# Antibody substitutions at an arginine-rich site on a putative oxidoreductase

One helical arginine stands out at this site on a putative oxidoreductase from Pseudomonadota: the starting antibody Fv meets it with both tyrosine rings and a glutamate. All structures here are modeled, and every statement about binding is a prediction drawn from them, not a measurement.

Target: MATSNVVFITGATSGFGEAAAQVFADAGWSLVLSGRRYPRLKALQDRLVARVPVHIIELDVRDSEAVAAAVASLPADFADITTLINNAGLALSPLPAQEVGAGGLEKR

Starting Fv: VH: QVQLVQSGAEVKKPGSSVKVSCKASGGTFSRSAFHWVRQAPGQGLEWMGIIYLIYGTIYYNQRFKGRVTITADESTSTAYMELSSLRSEDTAVYYCAREEEDELYDRGIDVWGQGTLVTVSS VL: DIVMTQTPLSLSVTPGQPASISCRSSQSLRGKFGNNNLHWYLQKPGQSPQLLIYEGSNRESGVPDRFSGSGSGTDFTLKISRVEAEDVGVYYCMQDLEYPVTFGQGTKLEIK

Backbone model:
Amino acid sequence: MATSNVVFITGATSGFGEAAAQVFADAGWSLVLSGRRYPRLKALQDRLVARVPVHIIELDVRDSEAVAAAVASLPADFADITTLINNAGLALSPLPAQEVGAGGLEKR
Amino acid sequence: QVQLVQSGAEVKKPGSSVKVSCKASGGTFSRSAFHWVRQAPGQGLEWMGIIYLIYGTIYYNQRFKGRVTITADESTSTAYMELSSLRSEDTAVYYCAREEEDELYDRGIDVWGQGTLVTVSS
Amino acid sequence: DIVMTQTPLSLSVTPGQPASISCRSSQSLRGKFGNNNLHWYLQKPGQSPQLLIYEGSNRESGVPDRFSGSGSGTDFTLKISRVEAEDVGVYYCMQDLEYPVTFGQGTKLEIK
Repeated sequence: MATSNVVFITGATSGFGEAAAQVFADAGWSLVLSGRRYPRLKALQDRLVARVPVHIIELDVRDSEAVAAAVASLPADFADITTLINNAGLALSPLPAQEVGAGGLEKR
Repeated sequence: QVQLVQSGAEVKKPGSSVKVSCKASGGTFSRSAFHWVRQAPGQGLEWMGIIYLIYGTIYYNQRFKGRVTITADESTSTAYMELSSLRSEDTAVYYCAREEEDELYDRGIDVWGQGTLVTVSS
Repeated sequence: DIVMTQTPLSLSVTPGQPASISCRSSQSLRGKFGNNNLHWYLQKPGQSPQLLIYEGSNRESGVPDRFSGSGSGTDFTLKISRVEAEDVGVYYCMQDLEYPVTFGQGTKLEIK
């Protein structure tokens, strides 16, 4: 059985995070979407969940203990994170916004 | 600075439909969310639904049982709410209202249109 | 649906005196970050509602500091330390933790 690719996206309800969620959904990846606004996370999930598996986490990435706990508590189907997109911290980056969105990709 | 300008007052007969428009200026329309809220004369506020333009997702208050349709036209920066099968108890002021795009905190509904009076009478 | 209950439904206040409005929700409005998904609005006569307080205690820009919000979970209070004539209108609490968004019944503030 092929290993599913899983992307974890922080700040997923923002424009850059939403765009990343769309790109990975188009590529058939499973999504872990996090952000501060649960109703917005749910709205994004509801658009994508018919296409790929989607898990949402209400999360403040500035709280490192909460981040660690959230990762540790992921359902088995989402636990093997292939790629992390850290969009939540991009507002502090010196890079242009478009490049930062693309360059925020991280591998585990 | 976001501003919401709604269509003018309407008088409708029972059984007909009304479509209220809400033109947004300022801000980024396609990345916004818009609520619809009504207020019957002398009464409180009743939430009707929300459209998330950025996600393409719509939620309705089930109290309206499919009589509400919320749409938007990005080319004109205009949101719409249509209420069908009108009854006299649908007489109300109808507000569109914007929820600010994603931020670190929730400010609720922060910008309201001027309201549109819809009167349903025979 | 989350039920929002305001008390009192009507207040008549002498100018310069304090006023206090209570809002109780049928379930906790506290988010995972400790924030409260509770907001206060004022609707002045003939006007649209306007945001006063967001997340239970934060004043919106341009709102006078005589307005304050407090509480958490299921019990919230809006206080006006010294009521002025311009404060007349109907005050609503609102929750946006879950859909449908729901409002309290409103509290009408009048000057006596």

Numbering is sequential along each chain. Antibody residues are marked heavy or light, and unmarked residues belong to the target.

That arginine, Arg40, lies against heavy Tyr52 and heavy Tyr55, while heavy Glu99 forms salt bridges with it and Arg37. CDR-L1 covers Arg36 and the stretch from Glu58 to Asp60. Each variant is compared with the parent, the best design so far.

## Heavy I54L, light K32V and light F33D

With heavy I54L in CDR-H2 and light K32V and F33D in CDR-L1, predicted binding is improved. Heavy Leu54 still touches Glu18 and adds a backbone hydrogen bond to Arg47. Light Val32 extends the lysine's Glu58 contact to Arg36 and Leu59. Light Asp33 gives up the phenylalanine's contacts with Glu58 and Leu59 but forms a salt bridge with Arg36.

The charge pairing plausibly helps, though no substitution can be credited individually. All three carry forward.

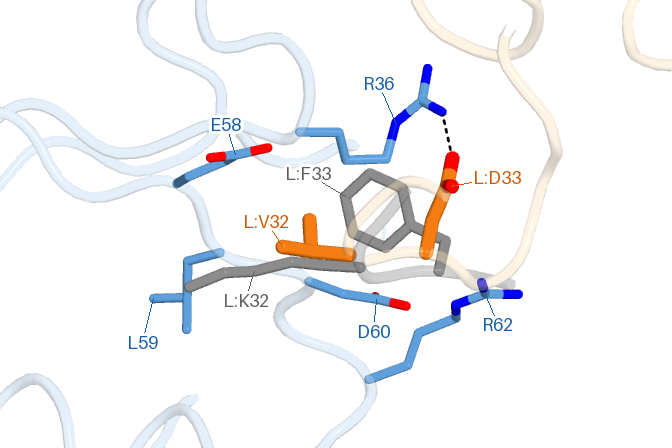
Light F33D and K32V near Arg36, Glu58 and Asp60, with old side chains in gray overlaid on the new pose, new ones in orange and target residues in blue. Throughout, dashed lines are the polar contacts of just the one model drawn; the text goes by what most predictions agree on, which may be fewer bonds.

## Heavy Y55F, heavy E101G and light D33S

Combining heavy Y55F, heavy E101G and light D33S has a strongly negative predicted effect. In the parent, heavy Tyr55 hydrogen-bonds to the Thr13 backbone, heavy Glu101 in CDR-H3 touches Ser14, and light Asp33 pairs with Arg36. The variant cannot be placed reliably, so the cause is unresolved and the parent stays.

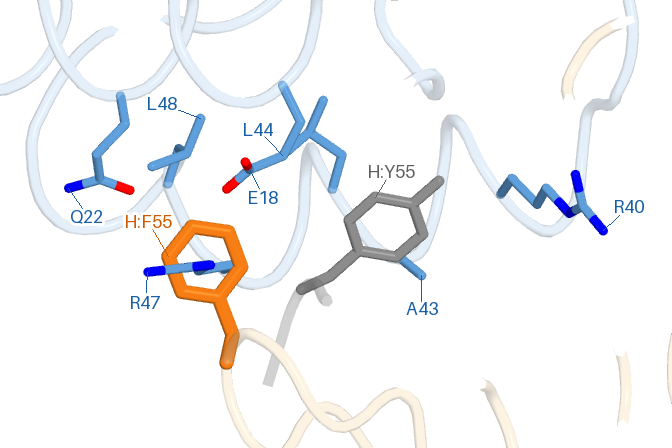
Heavy Y55F overlaid on the parent's pose near Glu18, Arg40 and Leu44.

## Heavy Y55F

Alone, heavy Y55F in CDR-H2 comes out far behind in the prediction. Phenylalanine keeps the ring's contacts with Thr13, Glu18, Arg40, Ala43 and Leu44 but has no hydroxyl to bond with Thr13. Backbone hydrogen bonds from this position to Arg47 and from heavy Glu100 to Arg40 also disappear, as does heavy Glu101's contact with Ser14. The hydroxyl therefore seems to help seat the surrounding loops.

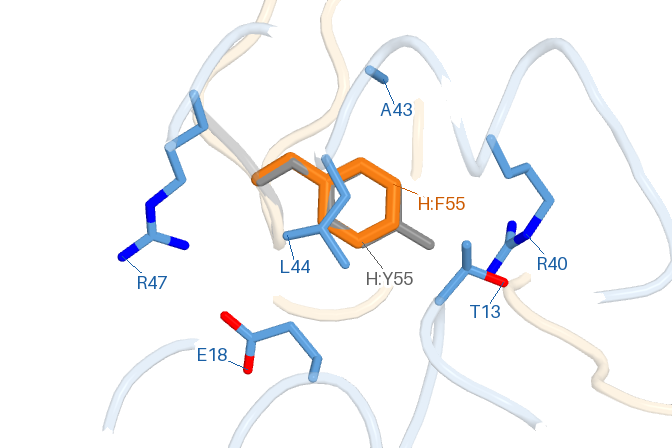
Heavy Y55F among Thr13, Glu18, Arg40 and Arg47.

## Heavy Y55D

Heavy Y55D is predicted to impair binding severely, and no dependable pose emerges. Aspartate is probably too short to replace the ring against Ala43 and Leu44, and it would bring negative charge toward Glu18.

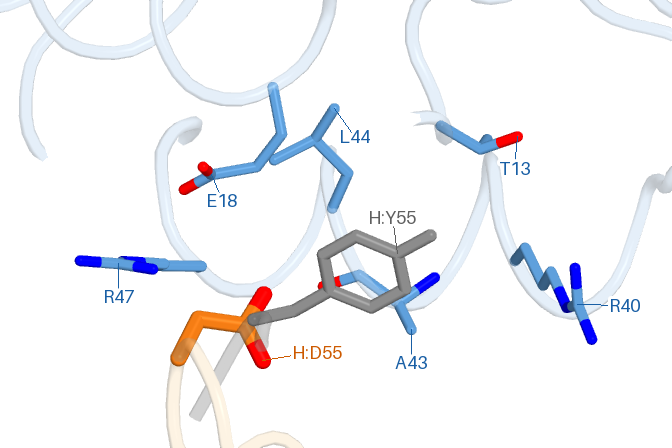
Heavy Y55D superimposed on the parent's pose beside Thr13, Glu18 and Leu44.

## Heavy E101D

Heavy E101D leaves predicted binding essentially unchanged. The shorter acid trades contact with Ser14 for a salt bridge with Arg40. The two may be of similar value, perhaps because heavy Glu99 already offers that arginine a countercharge. Glutamate is retained.

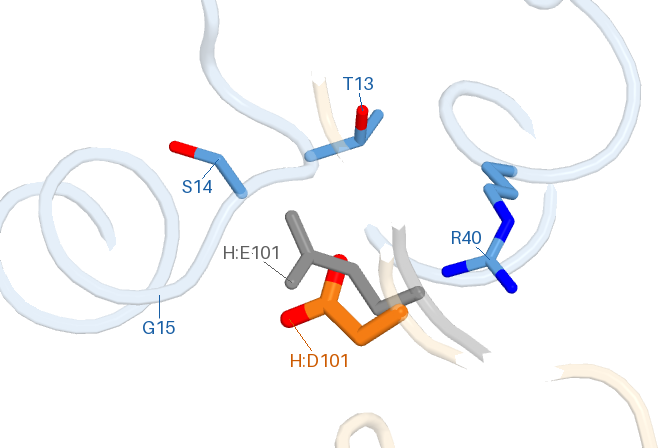
Heavy E101D beside Ser14 and Arg40.

## Heavy Y55W

Predicted binding is sharply reduced by heavy Y55W. The modeled placement is uncertain, but the bulkier indole probably cannot reproduce tyrosine's fit against Arg40 and Leu44 together with its bond to Thr13.

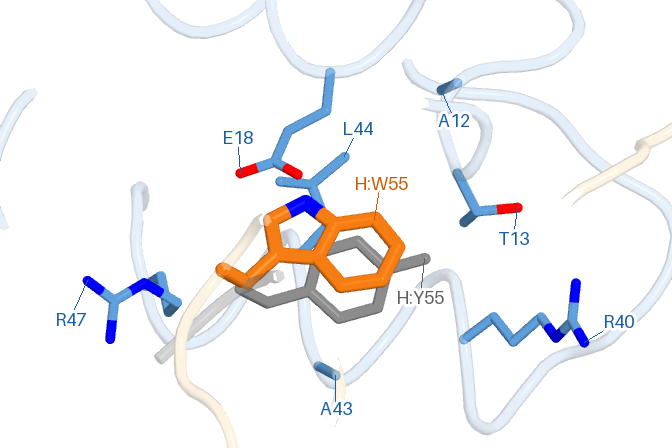
Heavy Y55W with Thr13, Glu18, Arg40 and Leu44.

## Heavy Y59M

The predicted effect of heavy Y59M in CDR-H2 is roughly neutral. Methionine still touches Ala43 but loses tyrosine's hydrogen bonds to Asp46 and the Lys42 and Ala43 backbones. Those bonds apparently add little, possibly because water can replace them. The parent is kept.

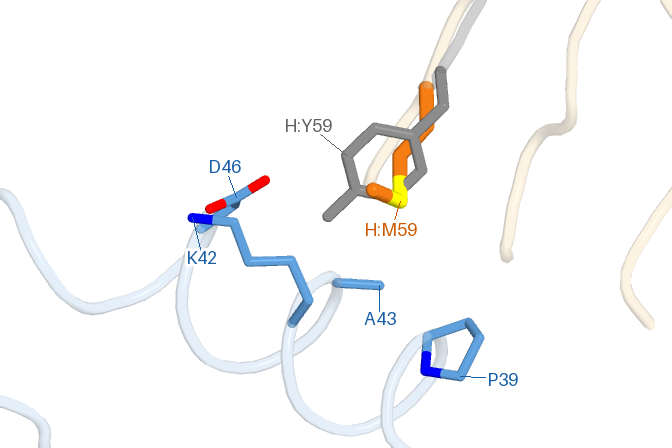
Heavy Y59M next to Lys42, Ala43 and Asp46.

## Heavy E103F

Heavy E103F in CDR-H3 comes out about level in the prediction and is not adopted. Glutamate only grazes Arg36 and Asn87, and phenylalanine merely brushes Arg36 and Gly89, suggesting that the ring finds little surface to bury.

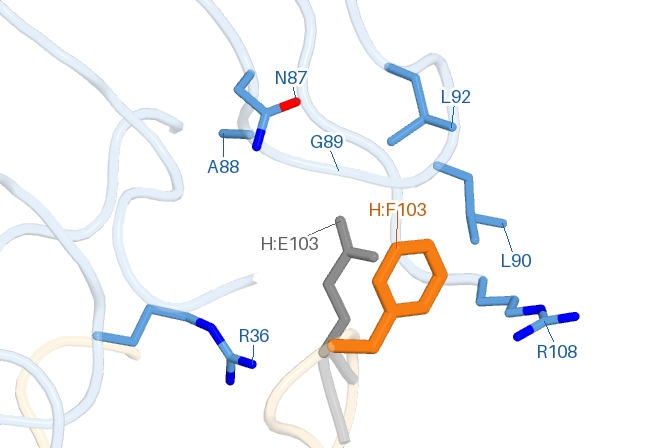
Heavy E103F near Arg36, Asn87 and Gly89.

## Light Y99R

Light Y99R in CDR-L3 has a large negative predicted effect. Tyrosine rests against Pro39, whereas the arginine variant has no trustworthy pose. Repulsion is a reasonable inference, since Arg37, Arg40 and Lys42 flank that proline.

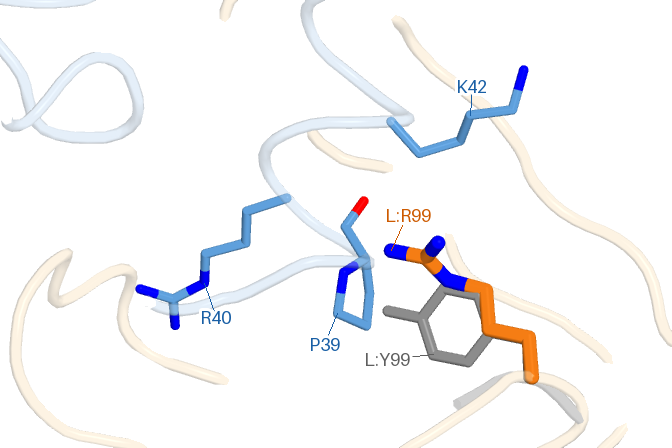
Light Y99R overlaid on the parent's pose by Pro39, Arg40 and Lys42.

## Heavy T57E

Heavy T57E in CDR-H2 is predicted to impair binding. Threonine hydrogen-bonds to the Ala43 backbone. Glutamate bonds to the Arg47 backbone instead and brings its charge close to Asp46, which likely costs more than the new bond returns.

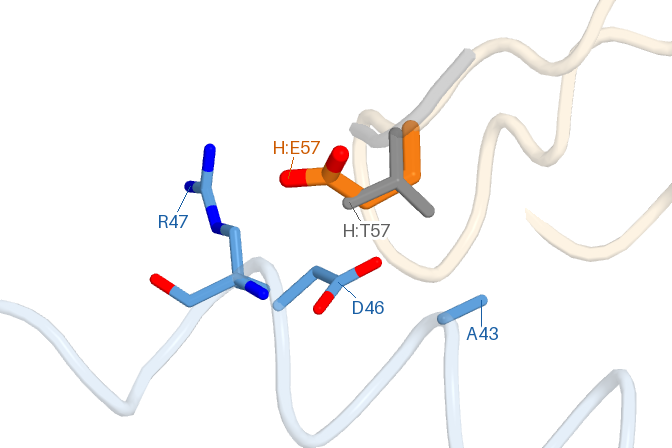
Heavy T57E alongside Ala43, Asp46 and Arg47.

## Heavy D106N

Heavy D106N in CDR-H3 comes out ahead in the prediction and joins the parent. Asparagine stays against Arg37 without the salt bridge. Meanwhile, Arg40 gains a hydrogen bond from heavy Tyr55 and loses one from the heavy Glu100 backbone. A neutral amide may be cheaper to bury where heavy Glu99 already pairs with Arg37, though the contacts do not settle this.

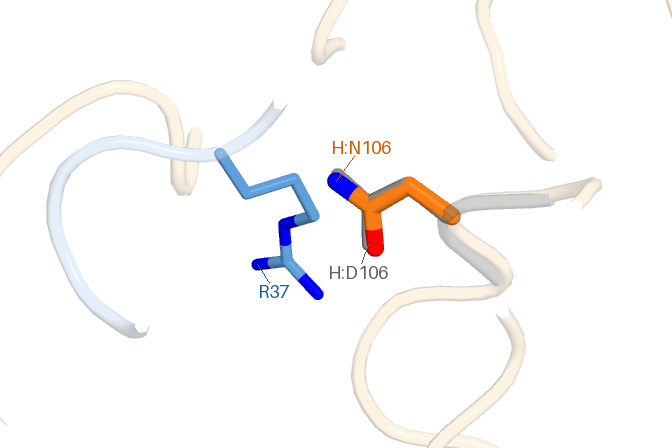
Heavy D106N beside Arg37.

## Heavy Y55D with heavy Asn106 in place

On this parent, heavy Y55D greatly reduces predicted binding and again yields no reliable pose. Removing the ring and hydroxyl, with tyrosine now bonded to Arg40 as well as Thr13, presumably outweighs any attraction between aspartate and nearby arginines.

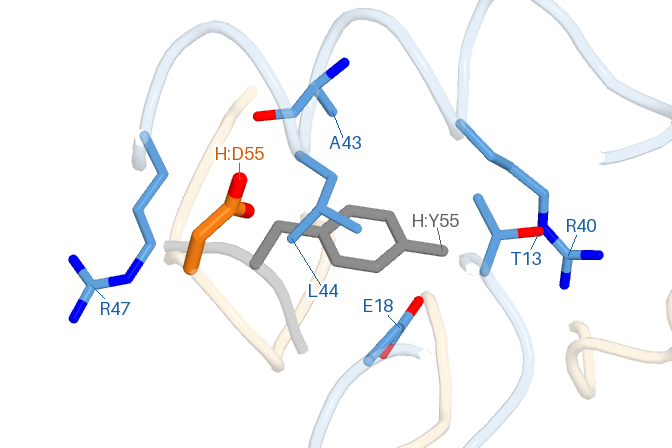
Heavy Y55D among Thr13, Glu18, Arg40 and Arg47.

## Heavy L54F, heavy E103Y and light D33E

Together, heavy L54F, heavy E103Y and light D33E fall far behind in the prediction. Heavy Phe54 touches Glu18 but loses the backbone bond to Arg47. Heavy Tyr103 preserves the Ser14 contact and backbone bond to Arg36 that glutamate makes in this parent. Light Glu33 adds a salt bridge with Arg62 but sits close to the like-charged Asp60.

Elsewhere, heavy Tyr55 loses contact with Arg40, and heavy Thr57 with Asp46. A disturbed CDR-H2 could explain the result, but the responsible substitution is not isolated.

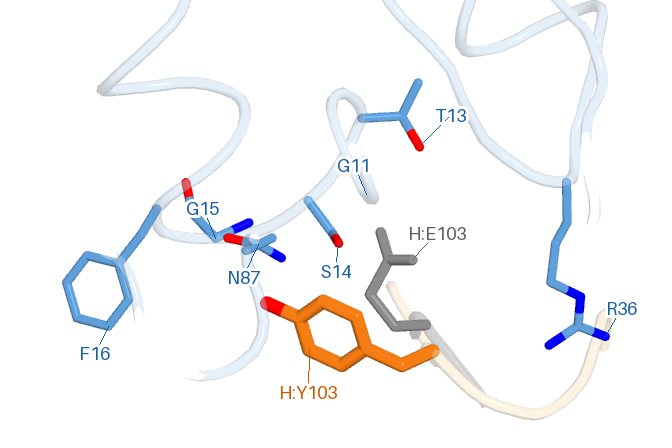
Heavy E103Y near Ser14, Arg36 and Asn87.

## Light Y99D

The predicted effect of light Y99D is positive, and it carries forward. Aspartate retains little of tyrosine's contact with Pro39, so direct contacts do not explain the gain. Longer-range attraction to this basic patch would fit both this result and the opposite one for arginine.

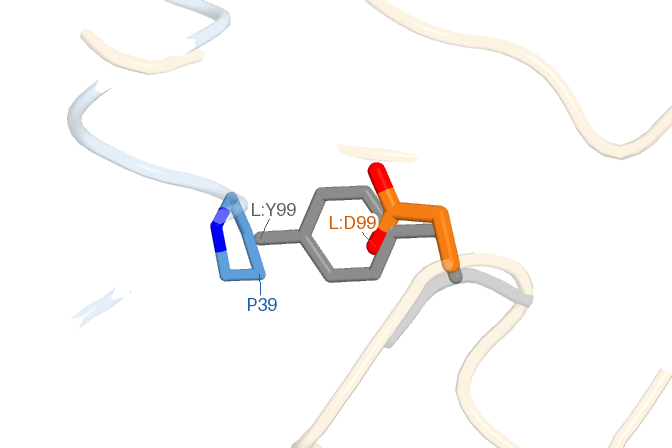
Light Y99D beside Pro39.

## Heavy L54A

With heavy L54A, predicted binding is reduced. Leucine lies against Gly15 and Glu18, while alanine scarcely reaches Glu18, and heavy Tyr55 loses its hydrogen bond to Arg40. A new salt bridge between heavy Arg31 and Glu18 apparently fails to compensate, and leucine stays.

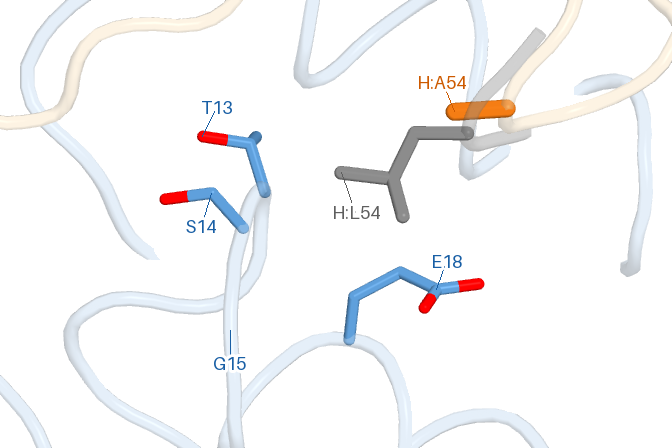
Heavy L54A near Gly15 and Glu18.

## Heavy Y55F with heavy Asn106 and light Asp99 in place

In this setting, heavy Y55F is predicted to impair binding heavily. The ring keeps its packing, but the hydrogen bonds to Thr13, Arg40 and Arg47 vanish. Heavy Tyr52 and heavy Glu101 also leave Arg40, although the latter gains a bond to the Gly15 backbone. This again points to an organizing role for the hydroxyl.

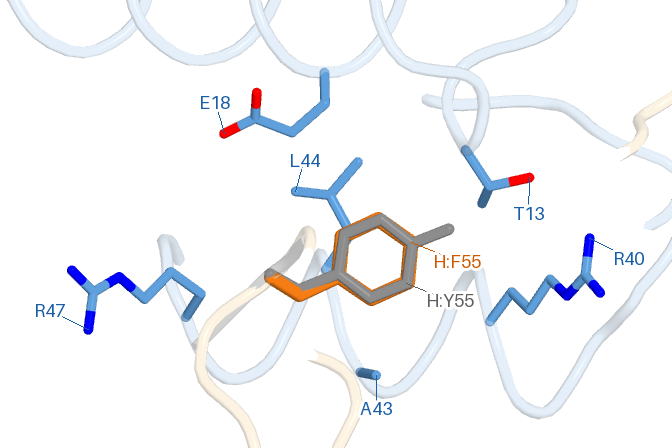
Heavy Y55F with Thr13, Arg40, Leu44 and Arg47.

## The design with heavy I54L and D106N and light K32V, F33D and Y99D

The best design carries these five substitutions. Its predicted binding is greatly improved over the start, with moderate confidence in the modeled interface.

Final Fv: VH: QVQLVQSGAEVKKPGSSVKVSCKASGGTFSRSAFHWVRQAPGQGLEWMGIIYLLYGTIYYNQRFKGRVTITADESTSTAYMELSSLRSEDTAVYYCAREEEDELYNRGIDVWGQGTLVTVSS VL: DIVMTQTPLSLSVTPGQPASISCRSSQSLRGVDGNNNLHWYLQKPGQSPQLLIYEGSNRESGVPDRFSGSGSGTDFTLKISRVEAEDVGVYYCMQDLEDPVTFGQGTKLEIK

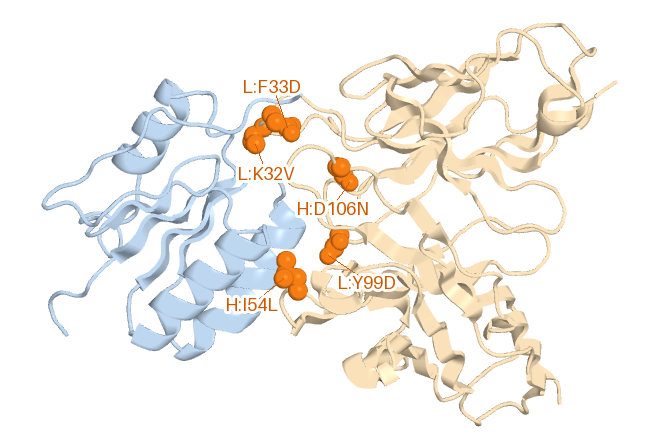
The whole complex, with the target pale blue, the antibody pale orange and side chains differing from the start as orange spheres.

## What the target wants

Above all, the predictions favor tyrosine at heavy 55, with its ring against the helices and hydrogen bonds to Thr13 and Arg40. Around it they favor a medium-sized hydrophobic leucine at heavy 54 and a small polar threonine at heavy 57. Heavy 59, 101 and 103 each tolerate the single substitution tried.

Acidic residues appear to suit the arginines: light Asp33 pairs with Arg36 beside light Val32, and the unvaried heavy Glu99 and light Asp96 engage Arg37. Placement matters, however, since the predictions prefer aspartate at light 99 but neutral asparagine at heavy 106, which hydrogen-bonds to Arg37 in the final model. They disfavor arginine at light 99, glutamate at heavy 57 near Asp46, trimming heavy 54 to alanine, and every tested replacement of heavy Tyr55.